# Nanobody replacements against an archaeal cyclophilin TM1367-like protein

The target was a cyclophilin TM1367-like domain-containing protein from Archaea.

Target sequence: MFKFCVEVQSMTKKENEQNVAPGKEFVFKLPSGIVVGKAKNLREFKEIVKVAPLDSVVYHAKGKHFGAWLKMLGQPQLASELGRLQINDDAIARTLVLRAVSK

Starting nanobody, numbered sequentially along the chain: EVQLVESGGGLVQPGGSLRLSCVGSGRTFINFDTGWYRQAPGQEPEFLARIMSTGTTYYADSVKGRFTISRDLAKSTVYLQMDYLKPEDTAVYYCNADLDFGAATAWGQGTQVTVSS

Predicted complex (target, then binder):
Amino acid sequence: MFKFCVEVQSMTKKENEQNVAPGKEFVFKLPSGIVVGKAKNLREFKEIVKVAPLDSVVYHAKGKHFGAWLKMLGQPQLASELGRLQINDDAIARTLVLRAVSK
Amino acid sequence: EVQLVESGGGLVQPGGSLRLSCVGSGRTFINFDTGWYRQAPGQEPEFLARIMSTGTTYYADSVKGRFTISRDLAKSTVYLQMDYLKPEDTAVYYCNADLDFGAATAWGQGTQVTVSS
């Protein structure tokens, strides 16, 4: 009994809760390497972007870390949106990232 | 896989300078962010500087203005230039690279820096 392929294609809230493999979580860090959050699925990723320290969001956005992880998660359109972001003002980085991933 | 080797440590007098090197092998080094840390005996590890694959740099306040991180992409090498060295800078210096979206980290074995008369 194995029906994952059909259910995954429906783009449901269950897809947002599909976990990555152990060891493939997105680890939110400050530039110093201090961990400030860890996301195992798309739902947690979006929640952490809302509340993580701005320095962490800026760090990952400028490092282009989000797109690579989203591509692995099977979200190539979101990955492409994030890969095209230009962060010219750090103060709005969270807003730009949230706008890109909320579509 | 990624392997990192630090070099350039040694004995230097207070006020002197050293340049540390972190050489990466394996997959293209430019795809990883590289950090420098140090640890003195009995102390917690201390973050010093980071250079991202995009070229952006970060510095700890304790070394800003004295230490400079840079890289040579053709040589797969990241440098830490350390100026105006003090006895308090004595430590083992390590470089690292973030892997697997931050879930794994590759570390070098370290290079000793000793600042003493």

Every structure and outcome here reflects how a computational model saw the interface, and none was measured in a laboratory.

## 1. p.Met52Leu

With p.Met52Leu in CDR2, the nanobody was predicted to bind more tightly than the starting design and became the incumbent. Methionine had rested against target Tyr59 and Gly63, whereas leucine touched only Tyr59. The contacts did not explain the gain, though a less flexible side chain may have cost less to hold in place.

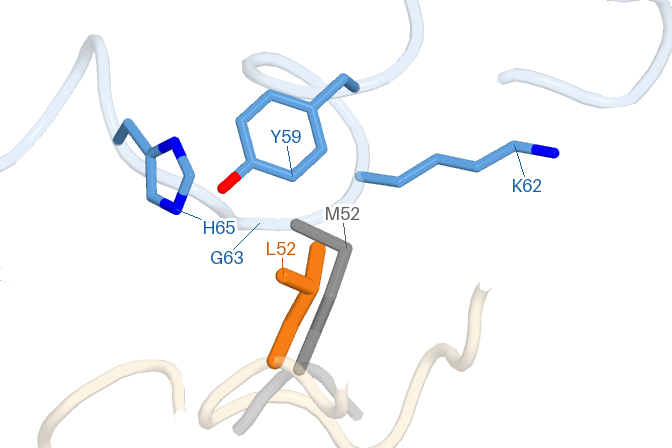
p.Met52Leu near target Tyr59 and Gly63, with the old side chain gray, the new one orange and target residues blue. Only one of the repeated predictions is pictured each time, with dashes for its possible hydrogen bonds; the text goes by what most predictions agree on, which may be fewer bonds.

## 2. p.Thr56Tyr

The CDR2 replacement p.Thr56Tyr tightened predicted binding and was carried forward. Threonine had only grazed target Lys62, while tyrosine lay against it. The larger ring probably offered a better surface for the hydrocarbon stem of that lysine.

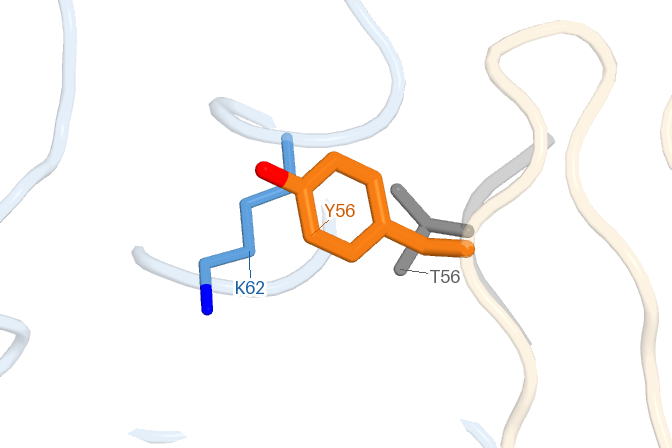
p.Thr56Tyr beside target Lys62.

## 3. p.Thr54Trp

The design with p.Thr54Trp in CDR2 was predicted to bind far more weakly than the incumbent and was dropped. Tryptophan still touched target Gly63 and Lys64 but lost threonine's hydrogen bond to the backbone of target Lys62. Binder Asp33 gained a hydrogen bond to target Tyr59, apparently too little compensation for losing a small, polar fit at the end of the target helix.

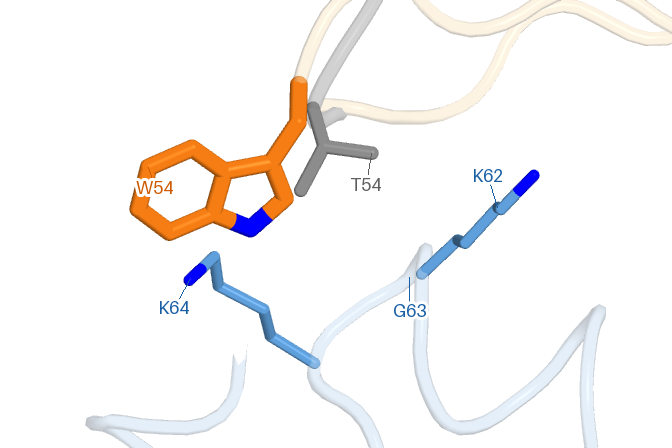
p.Thr54Trp with target Lys62, Gly63 and Lys64.

## 4. p.Gly102Glu

In CDR3, p.Gly102Glu weakened predicted binding, so the incumbent stood. The backbone hydrogen bond from glycine to target Lys29 disappeared. Glutamate formed a salt bridge with target Lys24, but binder Asp100 lost its own bridge to that lysine, suggesting that the new charge merely took over an existing pairing.

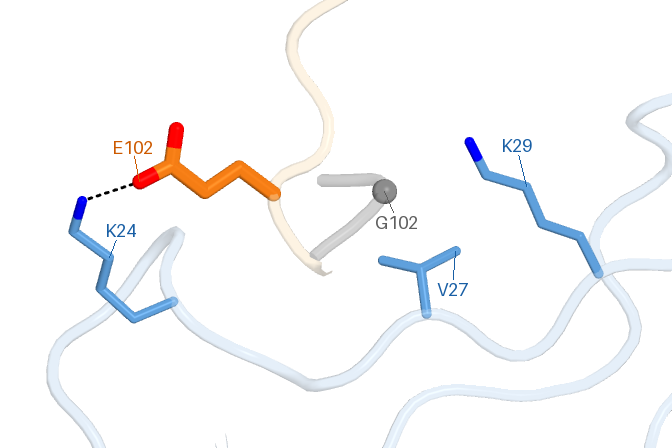
p.Gly102Glu with target Lys24, Val27 and Lys29.

## 5. p.Leu52Thr

Predicted binding was essentially unchanged by p.Leu52Thr, and leucine was retained. Threonine kept this CDR2 position against target Tyr59 and also reached Gly63, while binder Asp33 gained a hydrogen bond to the same tyrosine. The site seemed to accept either branched side chain, and the added contacts brought no evident benefit.

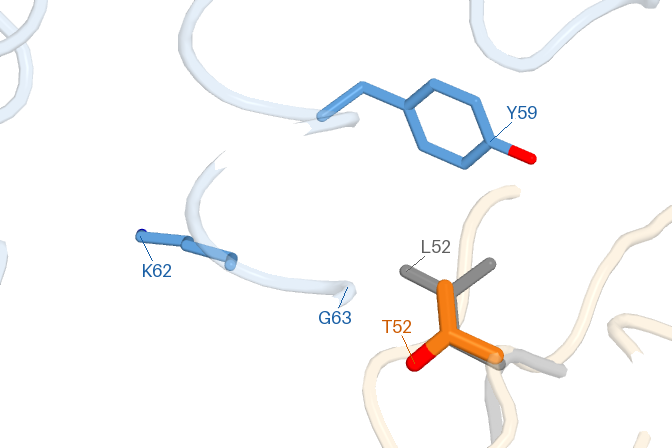
p.Leu52Thr near target Tyr59, Lys62 and Gly63.

## 6. p.Tyr56Lys

Carrying p.Tyr56Lys, the nanobody was predicted to bind much more weakly, and the replacement was discarded. Where the CDR2 tyrosine had leaned on target Lys62, lysine placed another positive charge nearby. Repulsion, together with the loss of the ring, was the likely cause.

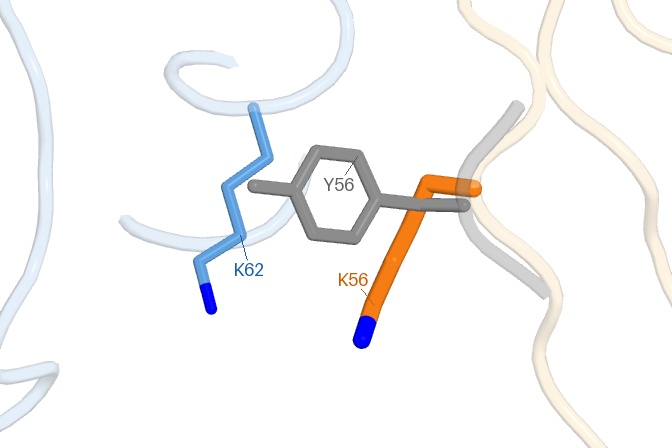
p.Tyr56Lys beside target Lys62.

## 7. p.Tyr56Met

The p.Tyr56Met design was predicted to bind more weakly and did not displace the incumbent. Methionine, like tyrosine, lay against target Lys62, so contact alone did not distinguish them. A flexible chain may have supported the lysine less well than a rigid ring.

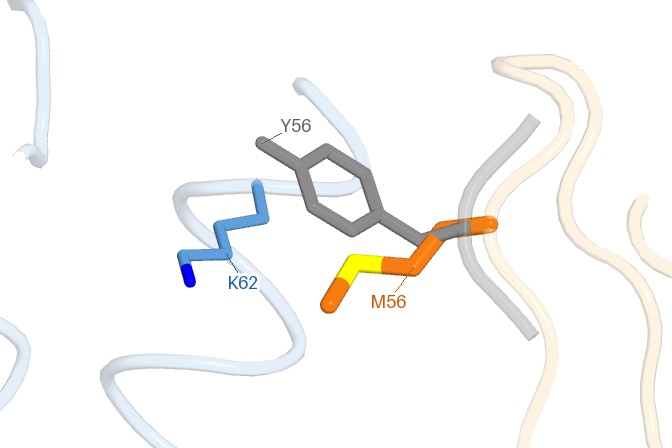
p.Tyr56Met next to target Lys62.

## 8. p.Tyr58His

Weaker predicted binding followed p.Tyr58His in CDR2, and tyrosine stayed. Both rings sat against target Pro31 and Tyr59, leaving no lost contact to account for the result. The smaller, more polar histidine perhaps covered this largely nonpolar patch less effectively.

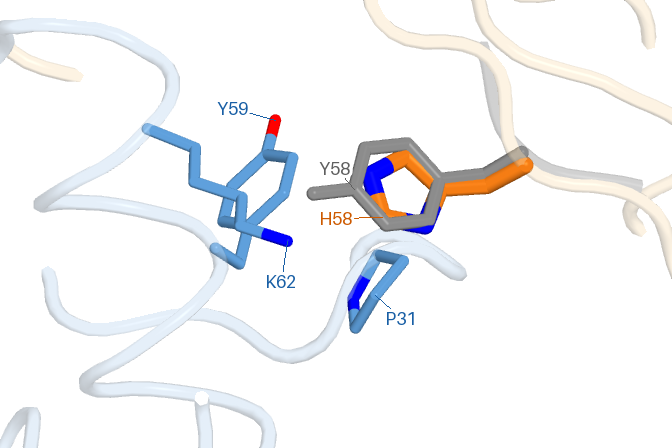
p.Tyr58His with target Pro31, Tyr59 and Lys62.

## 9. p.Thr54Ile + p.Tyr56Ser

The CDR2 design p.Thr54Ile + p.Tyr56Ser was predicted to bind more weakly and was set aside. Isoleucine stayed against target Gly63 but lost both the Lys64 contact and the hydrogen bond to the Lys62 backbone, consistent with its lack of a hydroxyl. Serine made no lasting contact where tyrosine had met target Lys62. Either replacement could have contributed.

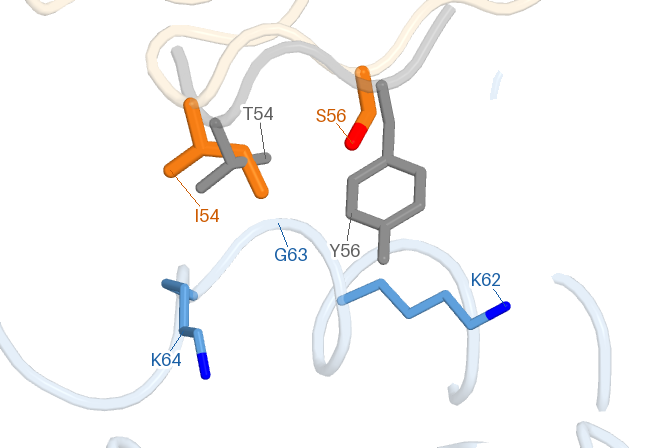
p.Thr54Ile + p.Tyr56Ser with target Lys62, Gly63 and Lys64.

## 10. p.Phe101Trp

With p.Phe101Trp in CDR3, the design was predicted to bind about as tightly as the incumbent, which was kept. Phenylalanine had nestled among target Phe26, Ala68, Trp69 and Met72, its backbone hydrogen-bonded to that of Val27. Tryptophan kept the hydrophobic contacts, added target Lys24 and bonded to the Glu25 backbone instead. The patch appeared to have room for either aromatic residue.

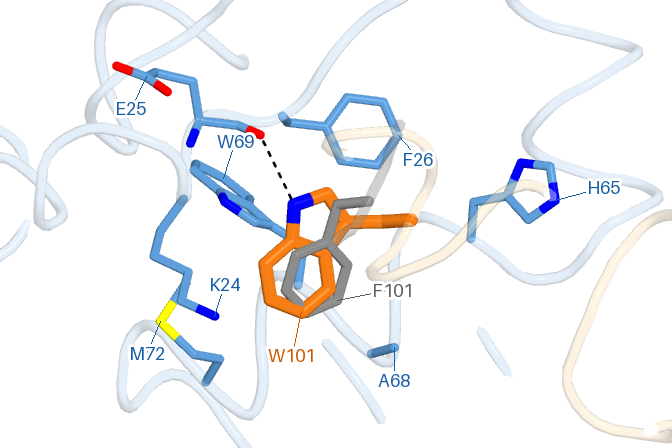
p.Phe101Trp among target Lys24, Glu25, Phe26, Ala68, Trp69 and Met72.

## 11. p.Asp33Leu + p.Ala103His

Combining p.Asp33Leu + p.Ala103His weakened predicted binding, and neither was kept. In CDR1, leucine touched target His65 but could not reproduce aspartate's hydrogen bond to it. In CDR3, histidine settled against target Gly23, Glu25 and Val27, which alanine had only brushed, and hydrogen-bonded to Glu25. Binder Leu52 also reached target Gly63. The lost polar bond may have outweighed these gains, but neither replacement was tested alone.

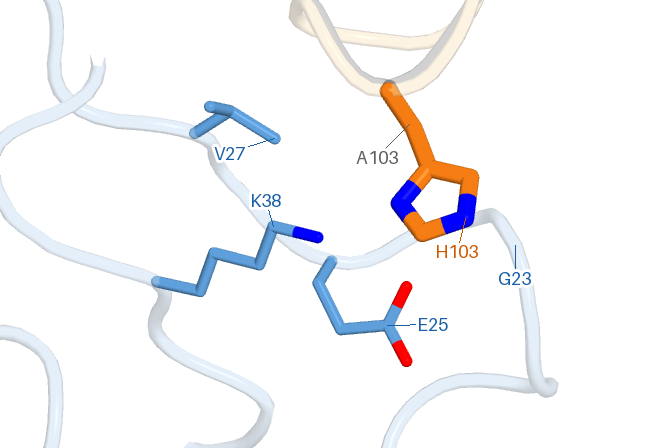
p.Ala103His with target Gly23, Glu25 and Val27.

## 12. p.Asp33Arg + p.Gly102Glu

The design bearing p.Asp33Arg + p.Gly102Glu was predicted to bind far more weakly and was dropped. In the incumbent, binder Asp33 had hydrogen-bonded to target His65, and the binder Gly102 backbone to target Lys29. The variant could not be placed reliably, so its contacts were unknown. Glutamate had already been unfavorable alone, and a bulky residue of reversed charge in CDR1 plausibly added to the cost.

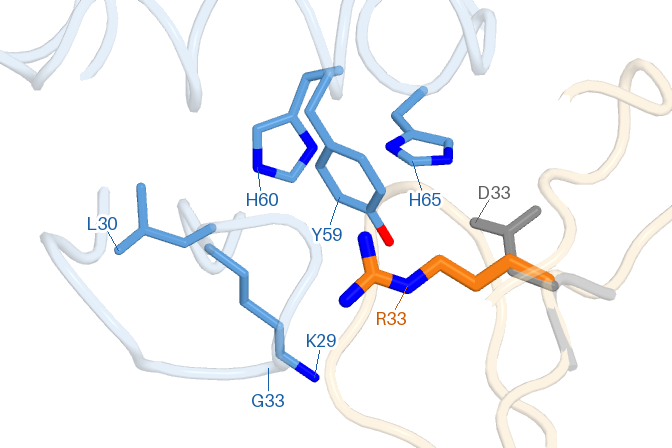
p.Asp33Arg overlaid on the incumbent's pose, near target Lys29, Tyr59 and His65.

## 13. p.Tyr56Thr + p.Ala103Leu

Predicted binding was much weaker with p.Tyr56Thr + p.Ala103Leu, and the incumbent remained. Threonine again scarcely reached target Lys62, undoing the gain of design 2. Leucine pressed on target Gly23, Lys24 and Val27, where alanine had made only glancing contact with the region. Meanwhile, binder Phe101 lost its contact with target Phe26 and its backbone bond to target Val27, suggesting that the added bulk shifted CDR3.

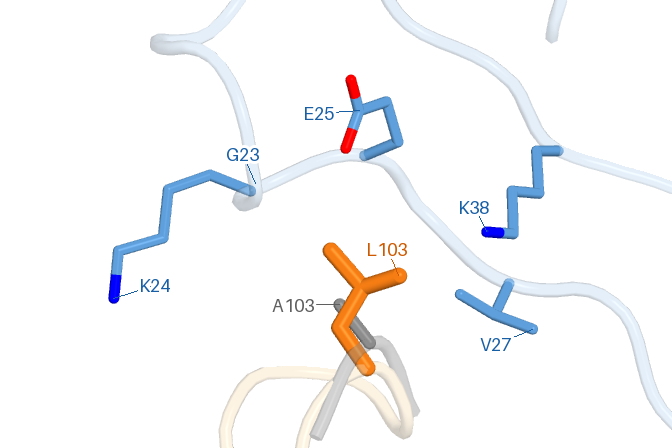
p.Ala103Leu with target Gly23, Lys24, Glu25 and Val27.

## 14. p.Asp98Phe + p.Gly102Ser

The CDR3 design p.Asp98Phe + p.Gly102Ser was predicted to bind more tightly and became the incumbent. Phenylalanine exchanged aspartate's salt bridge with target Lys29 for packing against Lys29, Gly33 and Tyr59, while serine preserved the backbone hydrogen bond to Lys29.

Elsewhere, binder Asp33 gained a hydrogen bond to target Tyr59, and binder Tyr37 and Phe101 gained packing against target Ser32 and Lys24, respectively. Binder Asp100 lost its salt bridge to target Lys24. Closer packing may have been worth more than the charge pairs, although the credit could not be assigned to either replacement alone.

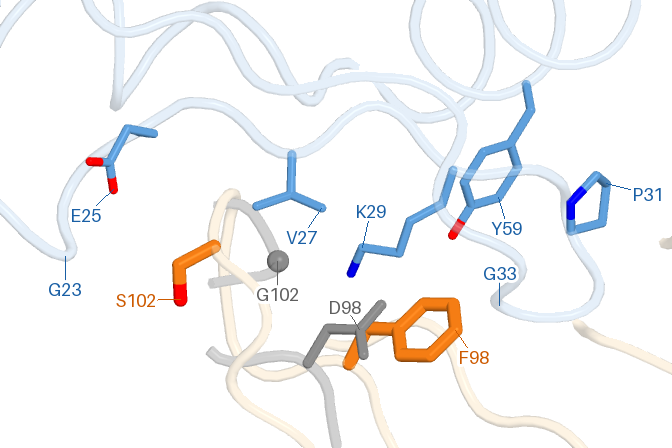
p.Asp98Phe + p.Gly102Ser with target Val27, Lys29, Gly33 and Tyr59.

## 15. p.Asp33Thr

After p.Asp33Thr in CDR1, the nanobody was predicted to bind far more weakly, so aspartate stayed. Its hydrogen bonds to target Tyr59 and His65 gave way to faint contact. Binder Tyr37, Phe47 and Phe98 also lost packing against target Ser32, Pro31 and Gly33, respectively. The carboxylate thus seemed to help seat the surrounding interface.

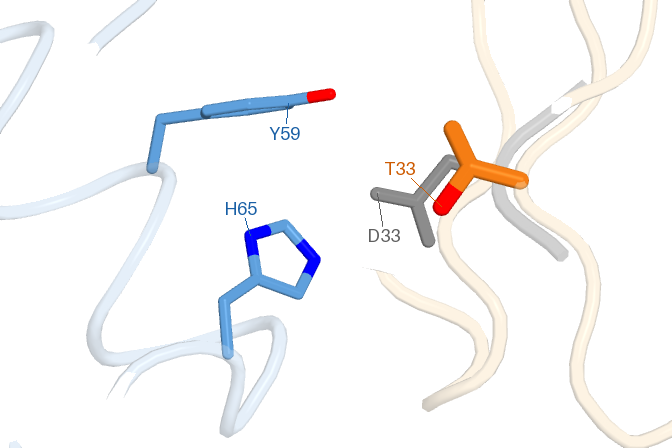
p.Asp33Thr with target Tyr59 and His65.

## 16. p.Tyr56Pro

The replacement p.Tyr56Pro left predicted binding about level with the incumbent and was not adopted. Proline rested against target Lys62, as tyrosine had. Since threonine, methionine and lysine had all fared worse than tyrosine, this CDR2 position may have favored a rigid, uncharged ring, aromatic or not.

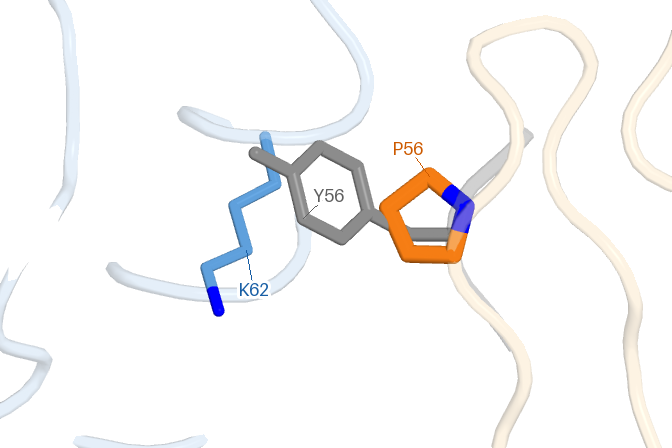
p.Tyr56Pro beside target Lys62.

## 17. p.Leu52Arg + p.Phe101Leu

Together, p.Leu52Arg + p.Phe101Leu greatly weakened predicted binding and were discarded. Binder Leu52 had touched target Tyr59 and Gly63, and binder Phe101 had occupied the hydrophobic patch around target Trp69. No dependable arrangement emerged for the variant. A long positive side chain near target Lys62, or poorer filling of the patch, might have been responsible, but the effects could not be separated.

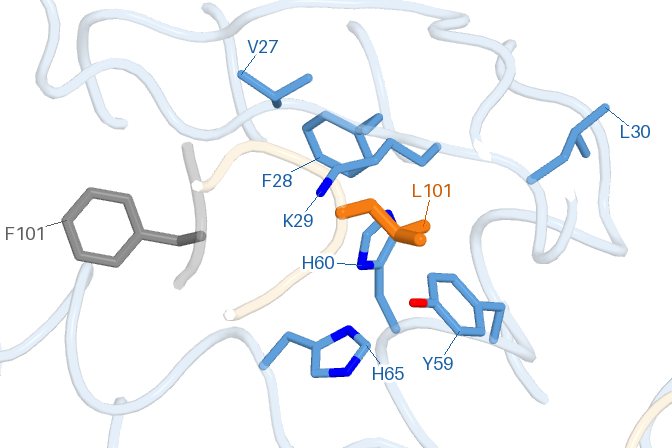
p.Phe101Leu overlaid on the incumbent's pose, with target Val27, Phe28, Lys29, Tyr59 and His65.

## 18. p.Thr54Ser + p.Ser102Trp

The p.Thr54Ser + p.Ser102Trp design was predicted to bind much more weakly, leaving the incumbent in place. Despite its hydroxyl, the CDR2 serine only skimmed target Lys62, losing threonine's hydrogen bond and its packing against Gly63 and Lys64. The CDR3 tryptophan kept the backbone bond to target Lys29, hydrogen-bonded to Tyr59 and touched Phe26, Val27, Lys29, His60 and His65. Binder Phe98, however, lost contact with target Tyr59. A loosened CDR2, a crowded CDR3 or both may have outweighed the new contacts.

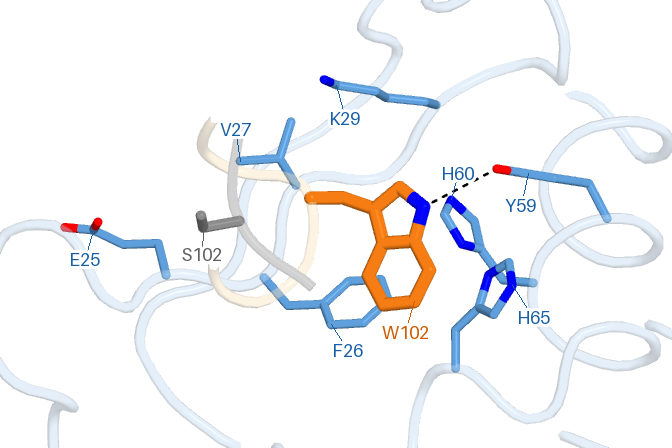
p.Ser102Trp among target Phe26, Val27, Lys29, Tyr59, His60 and His65.

## The final design and what the predictions favored

Design 14 was the best overall. It carried p.Met52Leu + p.Thr56Tyr + p.Asp98Phe + p.Gly102Ser, had a confidently modelled interface and was predicted to bind far more tightly than the starting nanobody.

Final sequence: EVQLVESGGGLVQPGGSLRLSCVGSGRTFINFDTGWYRQAPGQEPEFLARILSTGYTYYADSVKGRFTISRDLAKSTVYLQMDYLKPEDTAVYYCNAFLDFSAATAWGQGTQVTVSS

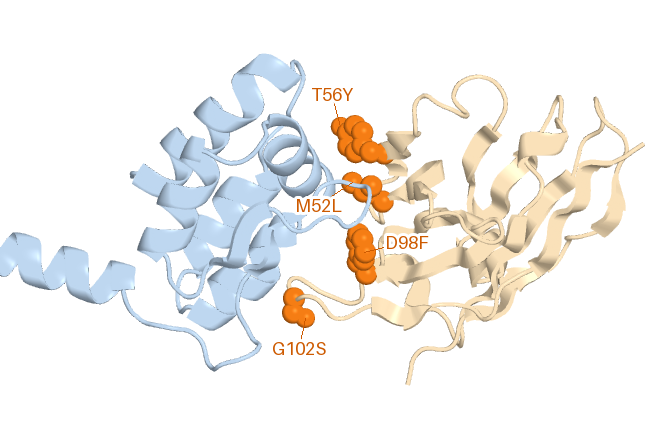
The final complex, with the target pale blue, the binder pale orange and side chains that differ from the start as orange spheres.

The predictions favored specific polar anchors on the binder: Asp33 bonding to target Tyr59 and His65, and Thr54 to the target Lys62 backbone. Every design that replaced either fared worse. Around them, the preferred binder residues were leucine or threonine at 52, tyrosine or proline at 56, and tyrosine at 58. Binder Tyr37, Phe47 and Arg50 held the target loop at Pro31 and Ser32 but were never varied.

In CDR3, the predictions favored an aromatic residue at 101 for the target's hydrophobic patch, and phenylalanine at 98 paired with serine at 102, whose backbone still bonded to target Lys29. They argued against a positive charge at binder position 56, glutamate at 102, and combinations that added bulk at 102 or 103 while giving up established contacts.